# A nanobody interface with a Clostridium DUF3139 protein

The starting design is a 117-residue nanobody that rests its three binding loops across the strands and adjoining loops of a DUF3139 domain-containing protein from Clostridium. All structures and binding effects here are model predictions, and experiments might show otherwise.

Target sequence: MFDKLNKKWITKHKIVTVLIGLCFTQMAVIGYKKYQVYNNVRAYLINTKGYKAQNIKKIKVTHTYLGIILGPSSYPISVVFTDEPNALYQYAGYDKIYQLGVAGKPNEGKDFKYFEKPNVSK

Starting nanobody: EVQLVESGGGLVQPGRSLTLSCAASGSDVYYYFYGWYRQAPGKQRELVAAIGAQHTYYADSVKGRFTISRDNAKNSIYLQMNSLRPEDTALYYCARIVFYDDELDYWGQGTQVTVSS

Predicted starting complex, target first:
Amino acid sequence: MFDKLNKKWITKHKIVTVLIGLCFTQMAVIGYKKYQVYNNVRAYLINTKGYKAQNIKKIKVTHTYLGIILGPSSYPISVVFTDEPNALYQYAGYDKIYQLGVAGKPNEGKDFKYFEKPNVSK
Amino acid sequence: EVQLVESGGGLVQPGRSLTLSCAASGSDVYYYFYGWYRQAPGKQRELVAAIGAQHTYYADSVKGRFTISRDNAKNSIYLQMNSLRPEDTALYYCARIVFYDDELDYWGQGTQVTVSS
């Protein structure tokens, strides 16, 4: 009697412990991938685009399971540049970063300085 | 002020085609990320297709049948819908998309697409 109750109680606690561990593992994986995406975006902006670090005001990387555009379990990227405080530049990708477009407004009387123009005919 | 006006919806038979148009005013479409959303009665709104500077996206349910495009000279976004099915019946909206914590910038009124025999 007591042995069966103790085994059932121990089994329930093991199941809960495994579920808690899986949740922590998943959060750690997401955190690691967000950090990798952040580094890849920063490297893209500085090394590939040649921008100066002081021109980059903010890089935000989020995670979503509902990223229909970017696929499930995706990492949308937003960048604000120091000299364009009212413009939000939107990027996507993981290893290969690409710009989706802009949100907000450019400086008065100006175009979006960091907008990546579509390829023109060669 | 930005305004988005959809047109081109209607009643069509299955297997036919429609072209939806979204005319933007007050802002160039060139710089921004746009999408077509649809909502059927009793269902959640879903993103059907999106177009950015150099990239396009499609929901799996419409891949190979729908094509999103942009005409910067006409300041317009288009959705070509081929091989229409009854499950494509919905109110279709054009919207300007923002990933940051803000809500979507702007929405059109929508244009109804009905696919029925």
């Amino acid at each position: 009697m007591f042995d069966k109750l103790n085994k059932k109680w121990i089994t329930k606690h093991k199941i809960v412990t495994v579920l808690i561990g899986l949740c922590f593992t998943q959060m750690a994986v997401i955190g690691y991938k967000k950090y990798q995406v952040y580094n890849n975006v920063r490297a893209y902006l500085i090394n590939t685009k040649g921008y100066k670090a002081q021109n980059i005001k903010k890089i935000k990387v989020t995670h979503t399971y509902l990223g229909i555009i970017l696929g499930p379990s995706s990492y949308p990227i937003s960048v604000v540049f120091t000299d364009e405080p009212n413009a939000l530049y939107q990027y996507a990708g993981y290893d290969k970063i690409y710009q989706l477009g802009v949100a907000g407004k450019p400086n008065e009387g100006k175009d979006f300085k960091y907008f990546e123009k579509p390829n023109v005919s060669k | 002020e930005v305004q988005l006006v959809e047109s081109g919806g209607g009643l069509v038979q299955p297997g036919r085609s429609l072209t939806l148009s979204c005319a933007a005013s007050g802002s160039d479409v060139y710089y921004y990320f746009y999408g077509w959303y649809r909502q059927a009665p009793g269902k959640q709104r879903e993103l059907v297709a999106a177009i950015g500077a150099q990239h396009t996206y499609y929901a799996d349910s419409v891949k190979g049948r729908f094509t999103i495009s942009r005409d910067n000279a006409k300041n317009s976004i288009y959705l070509q819908m081929n091989s229409l099915r009854p499950e494509d019946t919905a109110l279709y909206y054009c919207a300007r998309i923002v990933f940051y914590d803000d809500e979507l910038d702007y929405w059109g009124q929508g244009t109804q697409v009905t696919v029925s025999s």

Numbering is sequential along each chain and follows no antibody scheme. In CDR1, Tyr30, Tyr31 and Tyr32 cover a largely nonpolar target patch that includes Val102, Phe112 and Phe115. In CDR2, Ala53 pairs its backbone with target Leu100, and Tyr57 lies against target Tyr98. CDR3 hydrogen-bonds through its backbone to target Gln90 and reaches target Lys58 and Lys60. Each trial modifies the incumbent, the best design so far, and is judged against it.

## The target's C-terminal loop and lysine pair

Trial 1 tests p.Gln54Glu + p.Val98Ser. Predicted verdict: a large loss. In the incumbent, binder Gln54 hydrogen-bonds to the backbone of target Lys117 and touches Pro118, while binder Val98 rests on target Ala103. The variant cannot be placed reliably, so its contacts are unknown, and this trial cannot separate the two replacements.

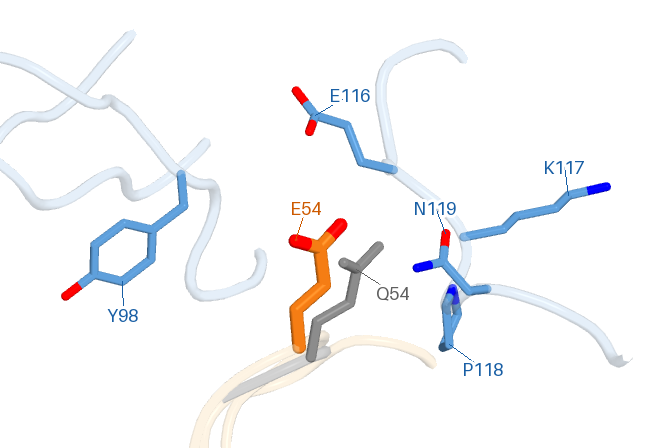
The p.Gln54Glu site, overlaid on the incumbent's pose near target Lys117, Pro118 and Asn119, with the old side chain gray, the new one orange and target residues blue. The close-ups each come from a single predicted structure, whose polar contacts are dashed; the description keeps to bonds found in a majority of the models.

In trial 2, modelling suggests that p.Tyr31Trp costs the binder much of its affinity. Tryptophan keeps the backbone hydrogen bond to target Val102 and the packing against Phe112 and Phe115, but only touches Asp111, to which tyrosine hydrogen-bonds. The missing hydroxyl or the bulkier ring may be responsible.

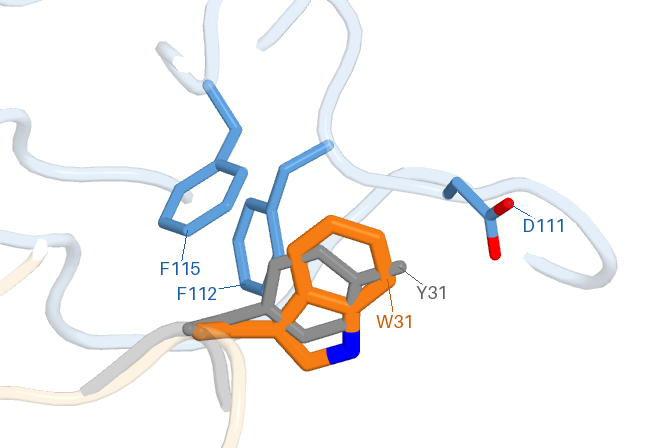
The p.Tyr31Trp site with target Asp111, Phe112 and Phe115.

Introduce p.Tyr30Phe, as trial 3 does, and the result is a predicted decline in binding. Both rings lie against target Phe115 and Pro118, so the contacts do not explain why removing the hydroxyl matters.

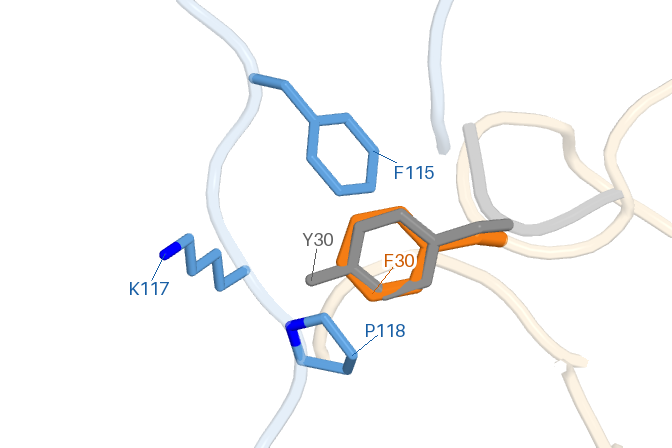
The p.Tyr30Phe site with target Phe115, Lys117 and Pro118.

Trial 4 tests p.Tyr100Glu. Predicted verdict: a gain. The CDR3 tyrosine hydrogen-bonds to target Lys58 and lies against Lys60, Ser78 and Leu88. Glutamate forms a salt bridge with Lys58 and still touches the latter two, suggesting that a flexible polar side chain suits this lysine-flanked site better than a ring. Elsewhere, binder Ile97 and Phe99 reach target Leu66, while some packing against target Ile68 and Ile69 disappears. This variant becomes the incumbent.

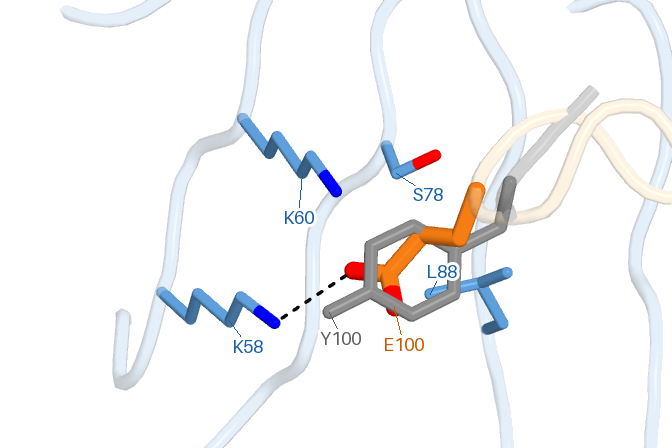
The p.Tyr100Glu site with target Lys58, Lys60, Ser78 and Leu88.

## The surfaces around target Val102 and Pro118

In trial 5, modelling suggests that the binder loses a great deal of affinity upon p.Tyr31Ile. Tyrosine pairs its backbone with target Val102 and lies against Phe112 and Phe115, whereas isoleucine only grazes Val102. The nanobody shifts, and its Tyr30 and Tyr57 each give up contacts. A beta-branched side chain may fit poorly where the two backbones meet.

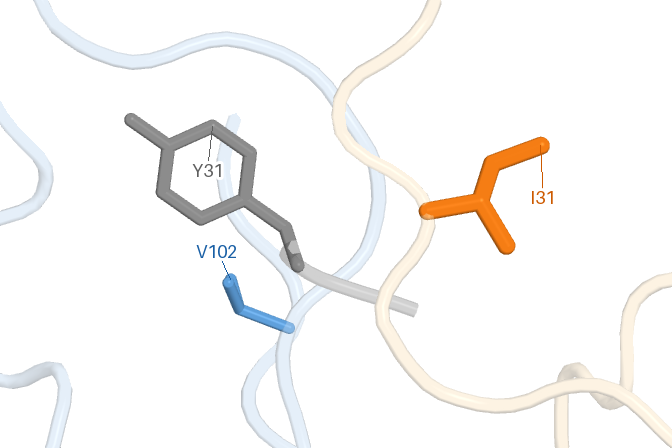
The p.Tyr31Ile site with target Val102, the earlier binder overlaid on the new pose.

Introducing p.Gln54Glu alone in trial 6 brings no appreciable shift in predicted binding, and the incumbent stays. Glutamate keeps the contact with target Pro118 and adds a hydrogen bond to the Asn119 backbone, while binder Ala53 leaves target Phe115. This casts suspicion on p.Val98Ser in trial 1, although the background differs.

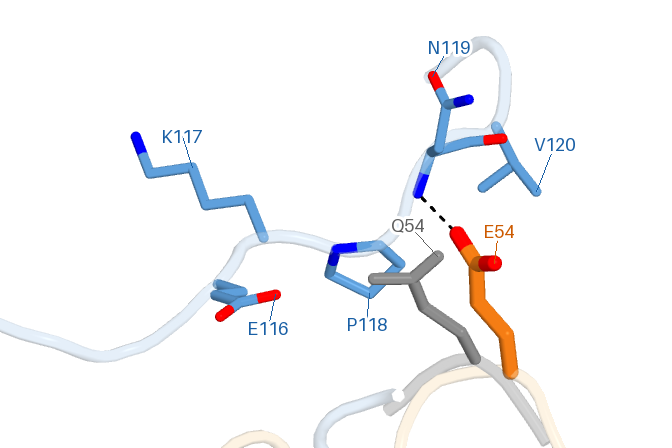
The p.Gln54Glu site with target Pro118, Asn119 and Val120.

Trial 7 tests p.Tyr32Leu + p.Tyr58Phe. Predicted verdict: a large loss. Binder Tyr32 covers target Val102, Ala103 and Phe112 and hydrogen-bonds to the Gly104 backbone, whereas binder Tyr58 merely brushes target Ile69. No dependable pose emerges for the variant. Leucine lacks both ring and hydroxyl, making position 32 the likelier cause, though it is not tested alone.

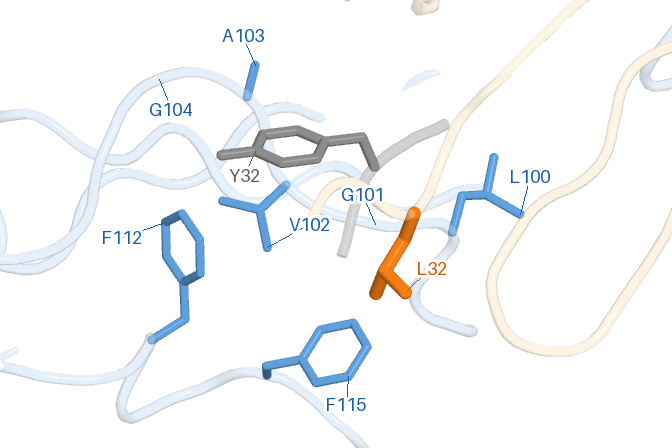
The p.Tyr32Leu site, overlaid on the incumbent's pose, with target Val102, Ala103, Gly104 and Phe112.

In trial 8, modelling suggests a steep fall in affinity upon p.Gln54Phe. The ring keeps glutamine's contact with target Pro118 and adds Lys117, but binder Ile97 and Phe99 lose target Leu66. This loop edge may prefer a polar partner, since the added packing brings no predicted benefit.

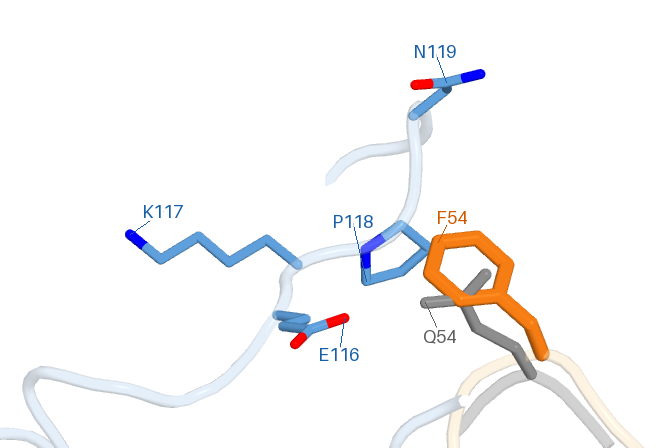
The p.Gln54Phe site with target Glu116, Lys117, Pro118 and Asn119.

Introduce p.Tyr31Trp on the Glu100 incumbent, as trial 9 does, and predicted binding declines sharply. Tyrosine sits against target Val102, Phe112 and Phe115, but this time the tryptophan variant has no trustworthy placement. The change in CDR3 apparently does nothing to accommodate the larger ring.

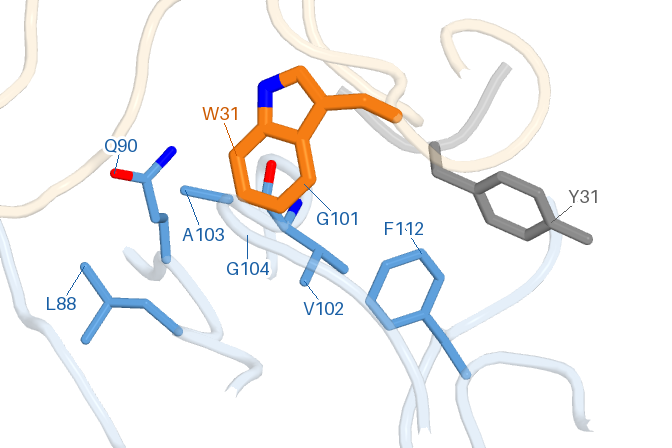
The p.Tyr31Trp site, overlaid on the incumbent's pose, with target Val102, Ala103 and Phe112.

Trial 10 tests p.Tyr31Ser. Predicted verdict: a large loss. Serine retains the backbone bond to target Val102 and still touches Phe112 and Phe115, though it presumably buries far less of them. Binder Tyr57 also loses target Leu100. With larger, branched and smaller residues all disfavoured, the site appears to need tyrosine's particular shape.

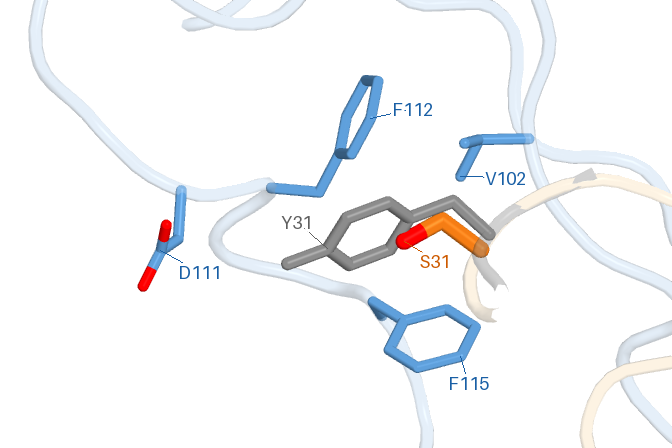
The p.Tyr31Ser site with target Val102, Asp111, Phe112 and Phe115.

## CDR2 beside target Tyr98 and Asn119

In trial 11, modelling suggests that the binder gains affinity upon p.Tyr57Phe. The ring stays against target Ile69, Leu70, Tyr98 and Leu100, giving up only its hydrogen bond to Tyr98. In such nonpolar surroundings, stripping water from a hydroxyl may cost more than the bond returns. Phe57 joins Glu100 in the incumbent.

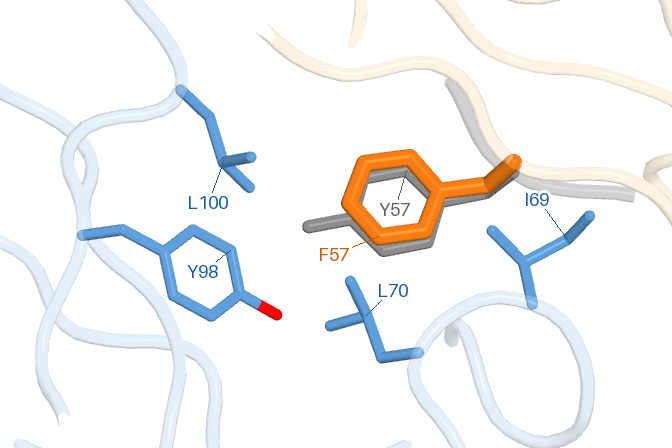
The p.Tyr57Phe site with target Ile69, Leu70, Tyr98 and Leu100.

Introducing p.Gln54Glu + p.His55Arg in trial 12 leaves predicted binding about level. Arginine lies against target Tyr98 and Leu100 as histidine does, finding no salt bridge. Glutamate again adds a bond to the target Asn119 backbone, while binder Ala53 loses target Phe115. Neither replacement is kept.

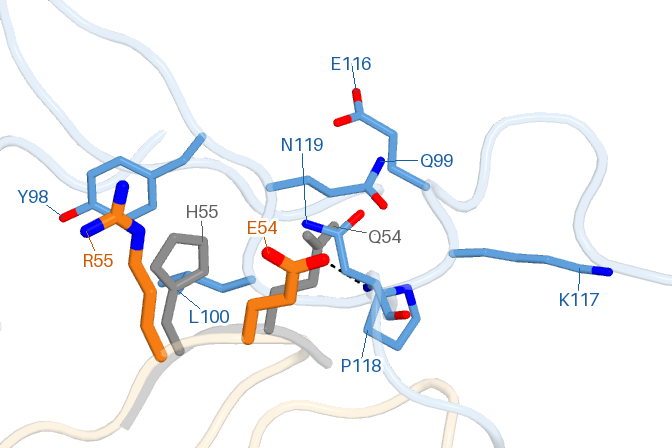
The p.Gln54Glu + p.His55Arg sites with target Tyr98, Leu100, Pro118 and Asn119.

Trial 13 tests p.Gln54Glu alone on the Phe57 incumbent. Predicted verdict: neutral. Contact with target Pro118 persists, and the same exchange recurs, with a bond to target Asn119 gained and binder Ala53's packing lost. The two may offset each other, and glutamine stays.

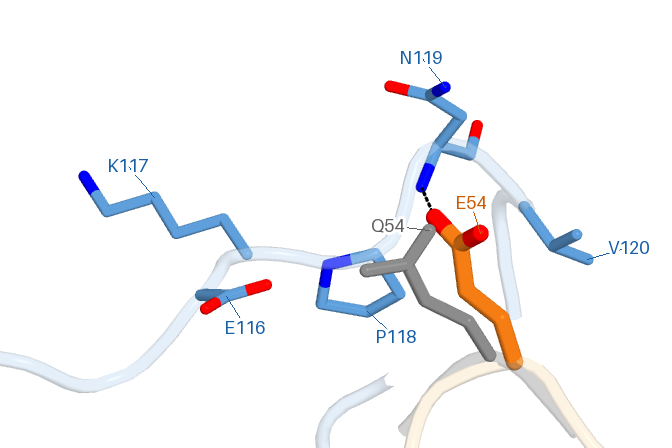
The p.Gln54Glu site with target Lys117, Pro118 and Asn119.

## The strand face around target Gln90 and Leu100

In trial 14, modelling suggests that the binder retains its affinity upon p.Phe33Met, which is not adopted. Methionine takes over the ring's contact with target Leu100, so aromaticity seems dispensable here. The salt bridge from binder Glu100 to target Lys58 also disappears, without evident cost.

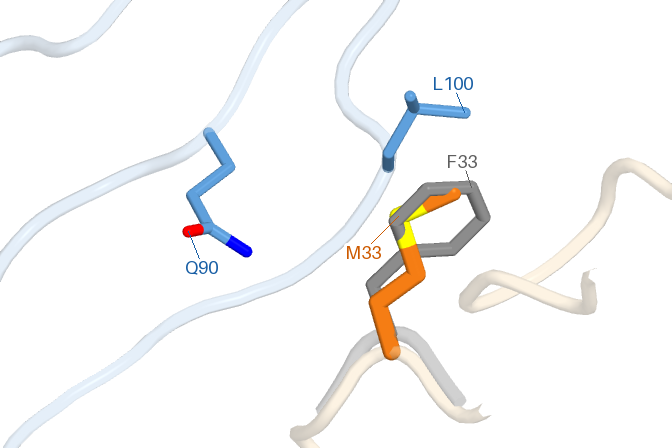
The p.Phe33Met site with target Gln90 and Leu100.

Introduce p.Tyr58Phe + p.Glu100Gln, as trial 15 does, and predicted binding hardly moves. Binder position 58 loses its faint contact with target Ile69. Glutamine keeps target Leu88 but loses Ser78 and the salt bridge to Lys58. Unless the replacements compensate for each other, trial 4's gain may owe more to exchanging the ring for a slimmer polar group than to charge. The incumbent stands.

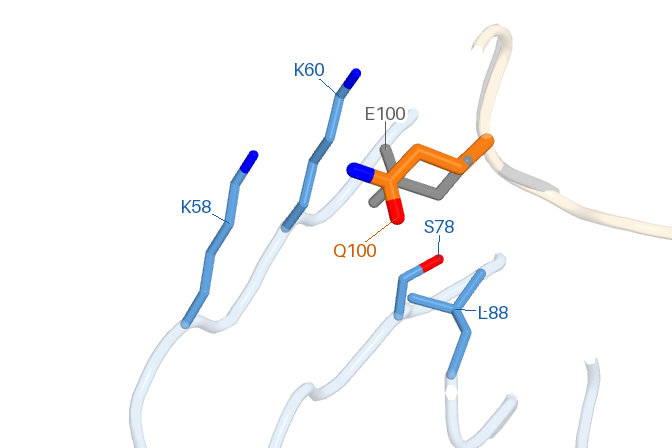
The p.Glu100Gln site with target Lys58, Lys60, Ser78 and Leu88.

Trial 16 tests p.Phe33Leu. Predicted verdict: neutral. Like phenylalanine, leucine rests on target Leu100, although binder Ile97 loses target Leu66. Several nonpolar side chains thus seem to serve equally, and Phe33 remains.

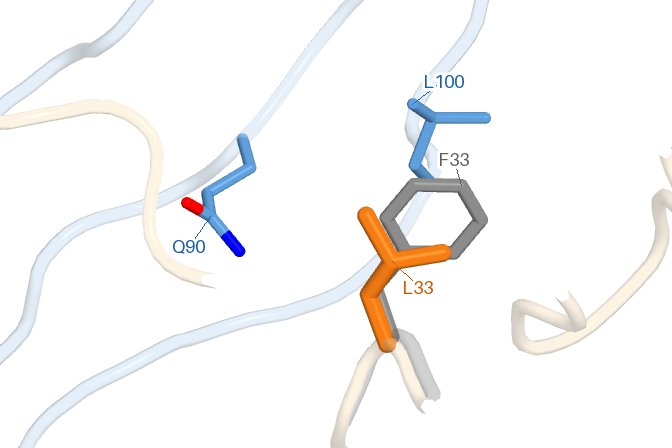
The p.Phe33Leu site with target Gln90 and Leu100.

In trial 17, modelling suggests that the binder gains affinity upon p.Ala53Gly + p.Phe99Met. Glycine preserves the backbone pairing with target Leu100 but loses Phe115. Methionine keeps target Pro76, Gln90 and Leu100, including the backbone bond to Gln90, and releases Leu66 and Ile77. Binder Gln54 now touches target Asn119, and binder Glu100 trades packing against target Leu88 for a hydrogen bond to Ser78. Smaller, more flexible residues may let the loops settle, but neither replacement can be credited alone. Both enter the incumbent.

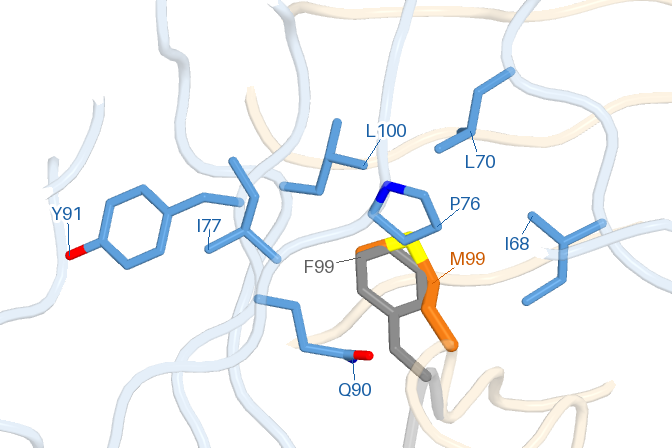
The p.Phe99Met site with target Pro76, Ile77, Gln90 and Leu100.

Introducing p.Phe33Asn + p.Gly52Tyr in trial 18 brings a decline in predicted binding. Asparagine leaves target Leu100 to hydrogen-bond with the Gly101 backbone. Tyrosine presses against target Pro72 and Leu100, where glycine scarcely reaches the surface. The nanobody shifts, and its Gly53 loses the backbone bond to target Leu100. Added bulk, lost nonpolar packing or both could be responsible, and the pair is set aside.

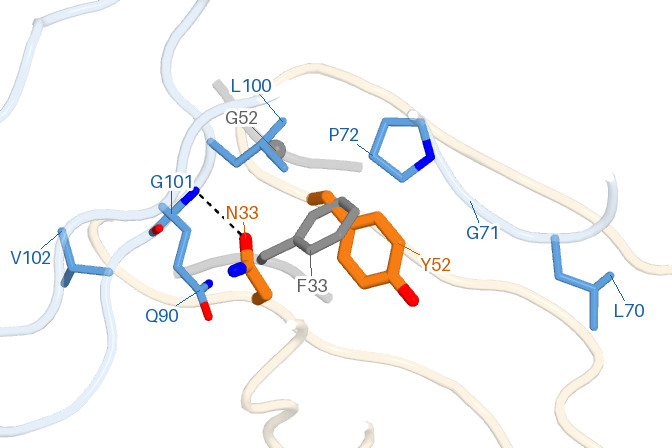
The p.Phe33Asn + p.Gly52Tyr sites with target Pro72, Leu100 and Gly101.

## The interface as a whole

The best design is that of trial 17, carrying p.Ala53Gly + p.Tyr57Phe + p.Phe99Met + p.Tyr100Glu. Its interface is modelled with confidence, and it is predicted to bind far better than the starting nanobody.

Final sequence: EVQLVESGGGLVQPGRSLTLSCAASGSDVYYYFYGWYRQAPGKQRELVAAIGGQHTFYADSVKGRFTISRDNAKNSIYLQMNSLRPEDTALYYCARIVMEDDELDYWGQGTQVTVSS

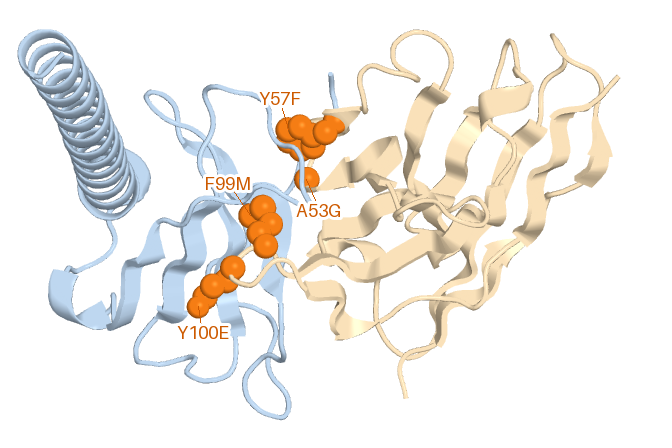
The whole final complex, with the target pale blue, the binder pale orange and side chains that differ from the start as orange spheres.

The predictions favour a binder that keeps tyrosines at 30, 31 and 32 over the target patch around Val102, Phe112 and Phe115, with the firmest evidence at 31. They also favour preserving the backbone hydrogen bonds from binder 31 to target Val102, from binder 53 to target Leu100, and from binder 97 and 99 to target Gln90.

Around target Leu100, the preferred binder side chains are nonpolar: phenylalanine at 57, phenylalanine, methionine or leucine at 33, and methionine at 99 together with glycine at 53. At the edges, glutamate or glutamine suits both binder 54, beside the target's C-terminal loop, and binder 100, beside its lysines. The predictions argue against aromatic rings at those two positions and against replacing binder Tyr30 or Tyr31. More tentatively, since the evidence comes from paired replacements, they disfavour leucine at 32, small polar residues at 33 or 98, and bulk at 52.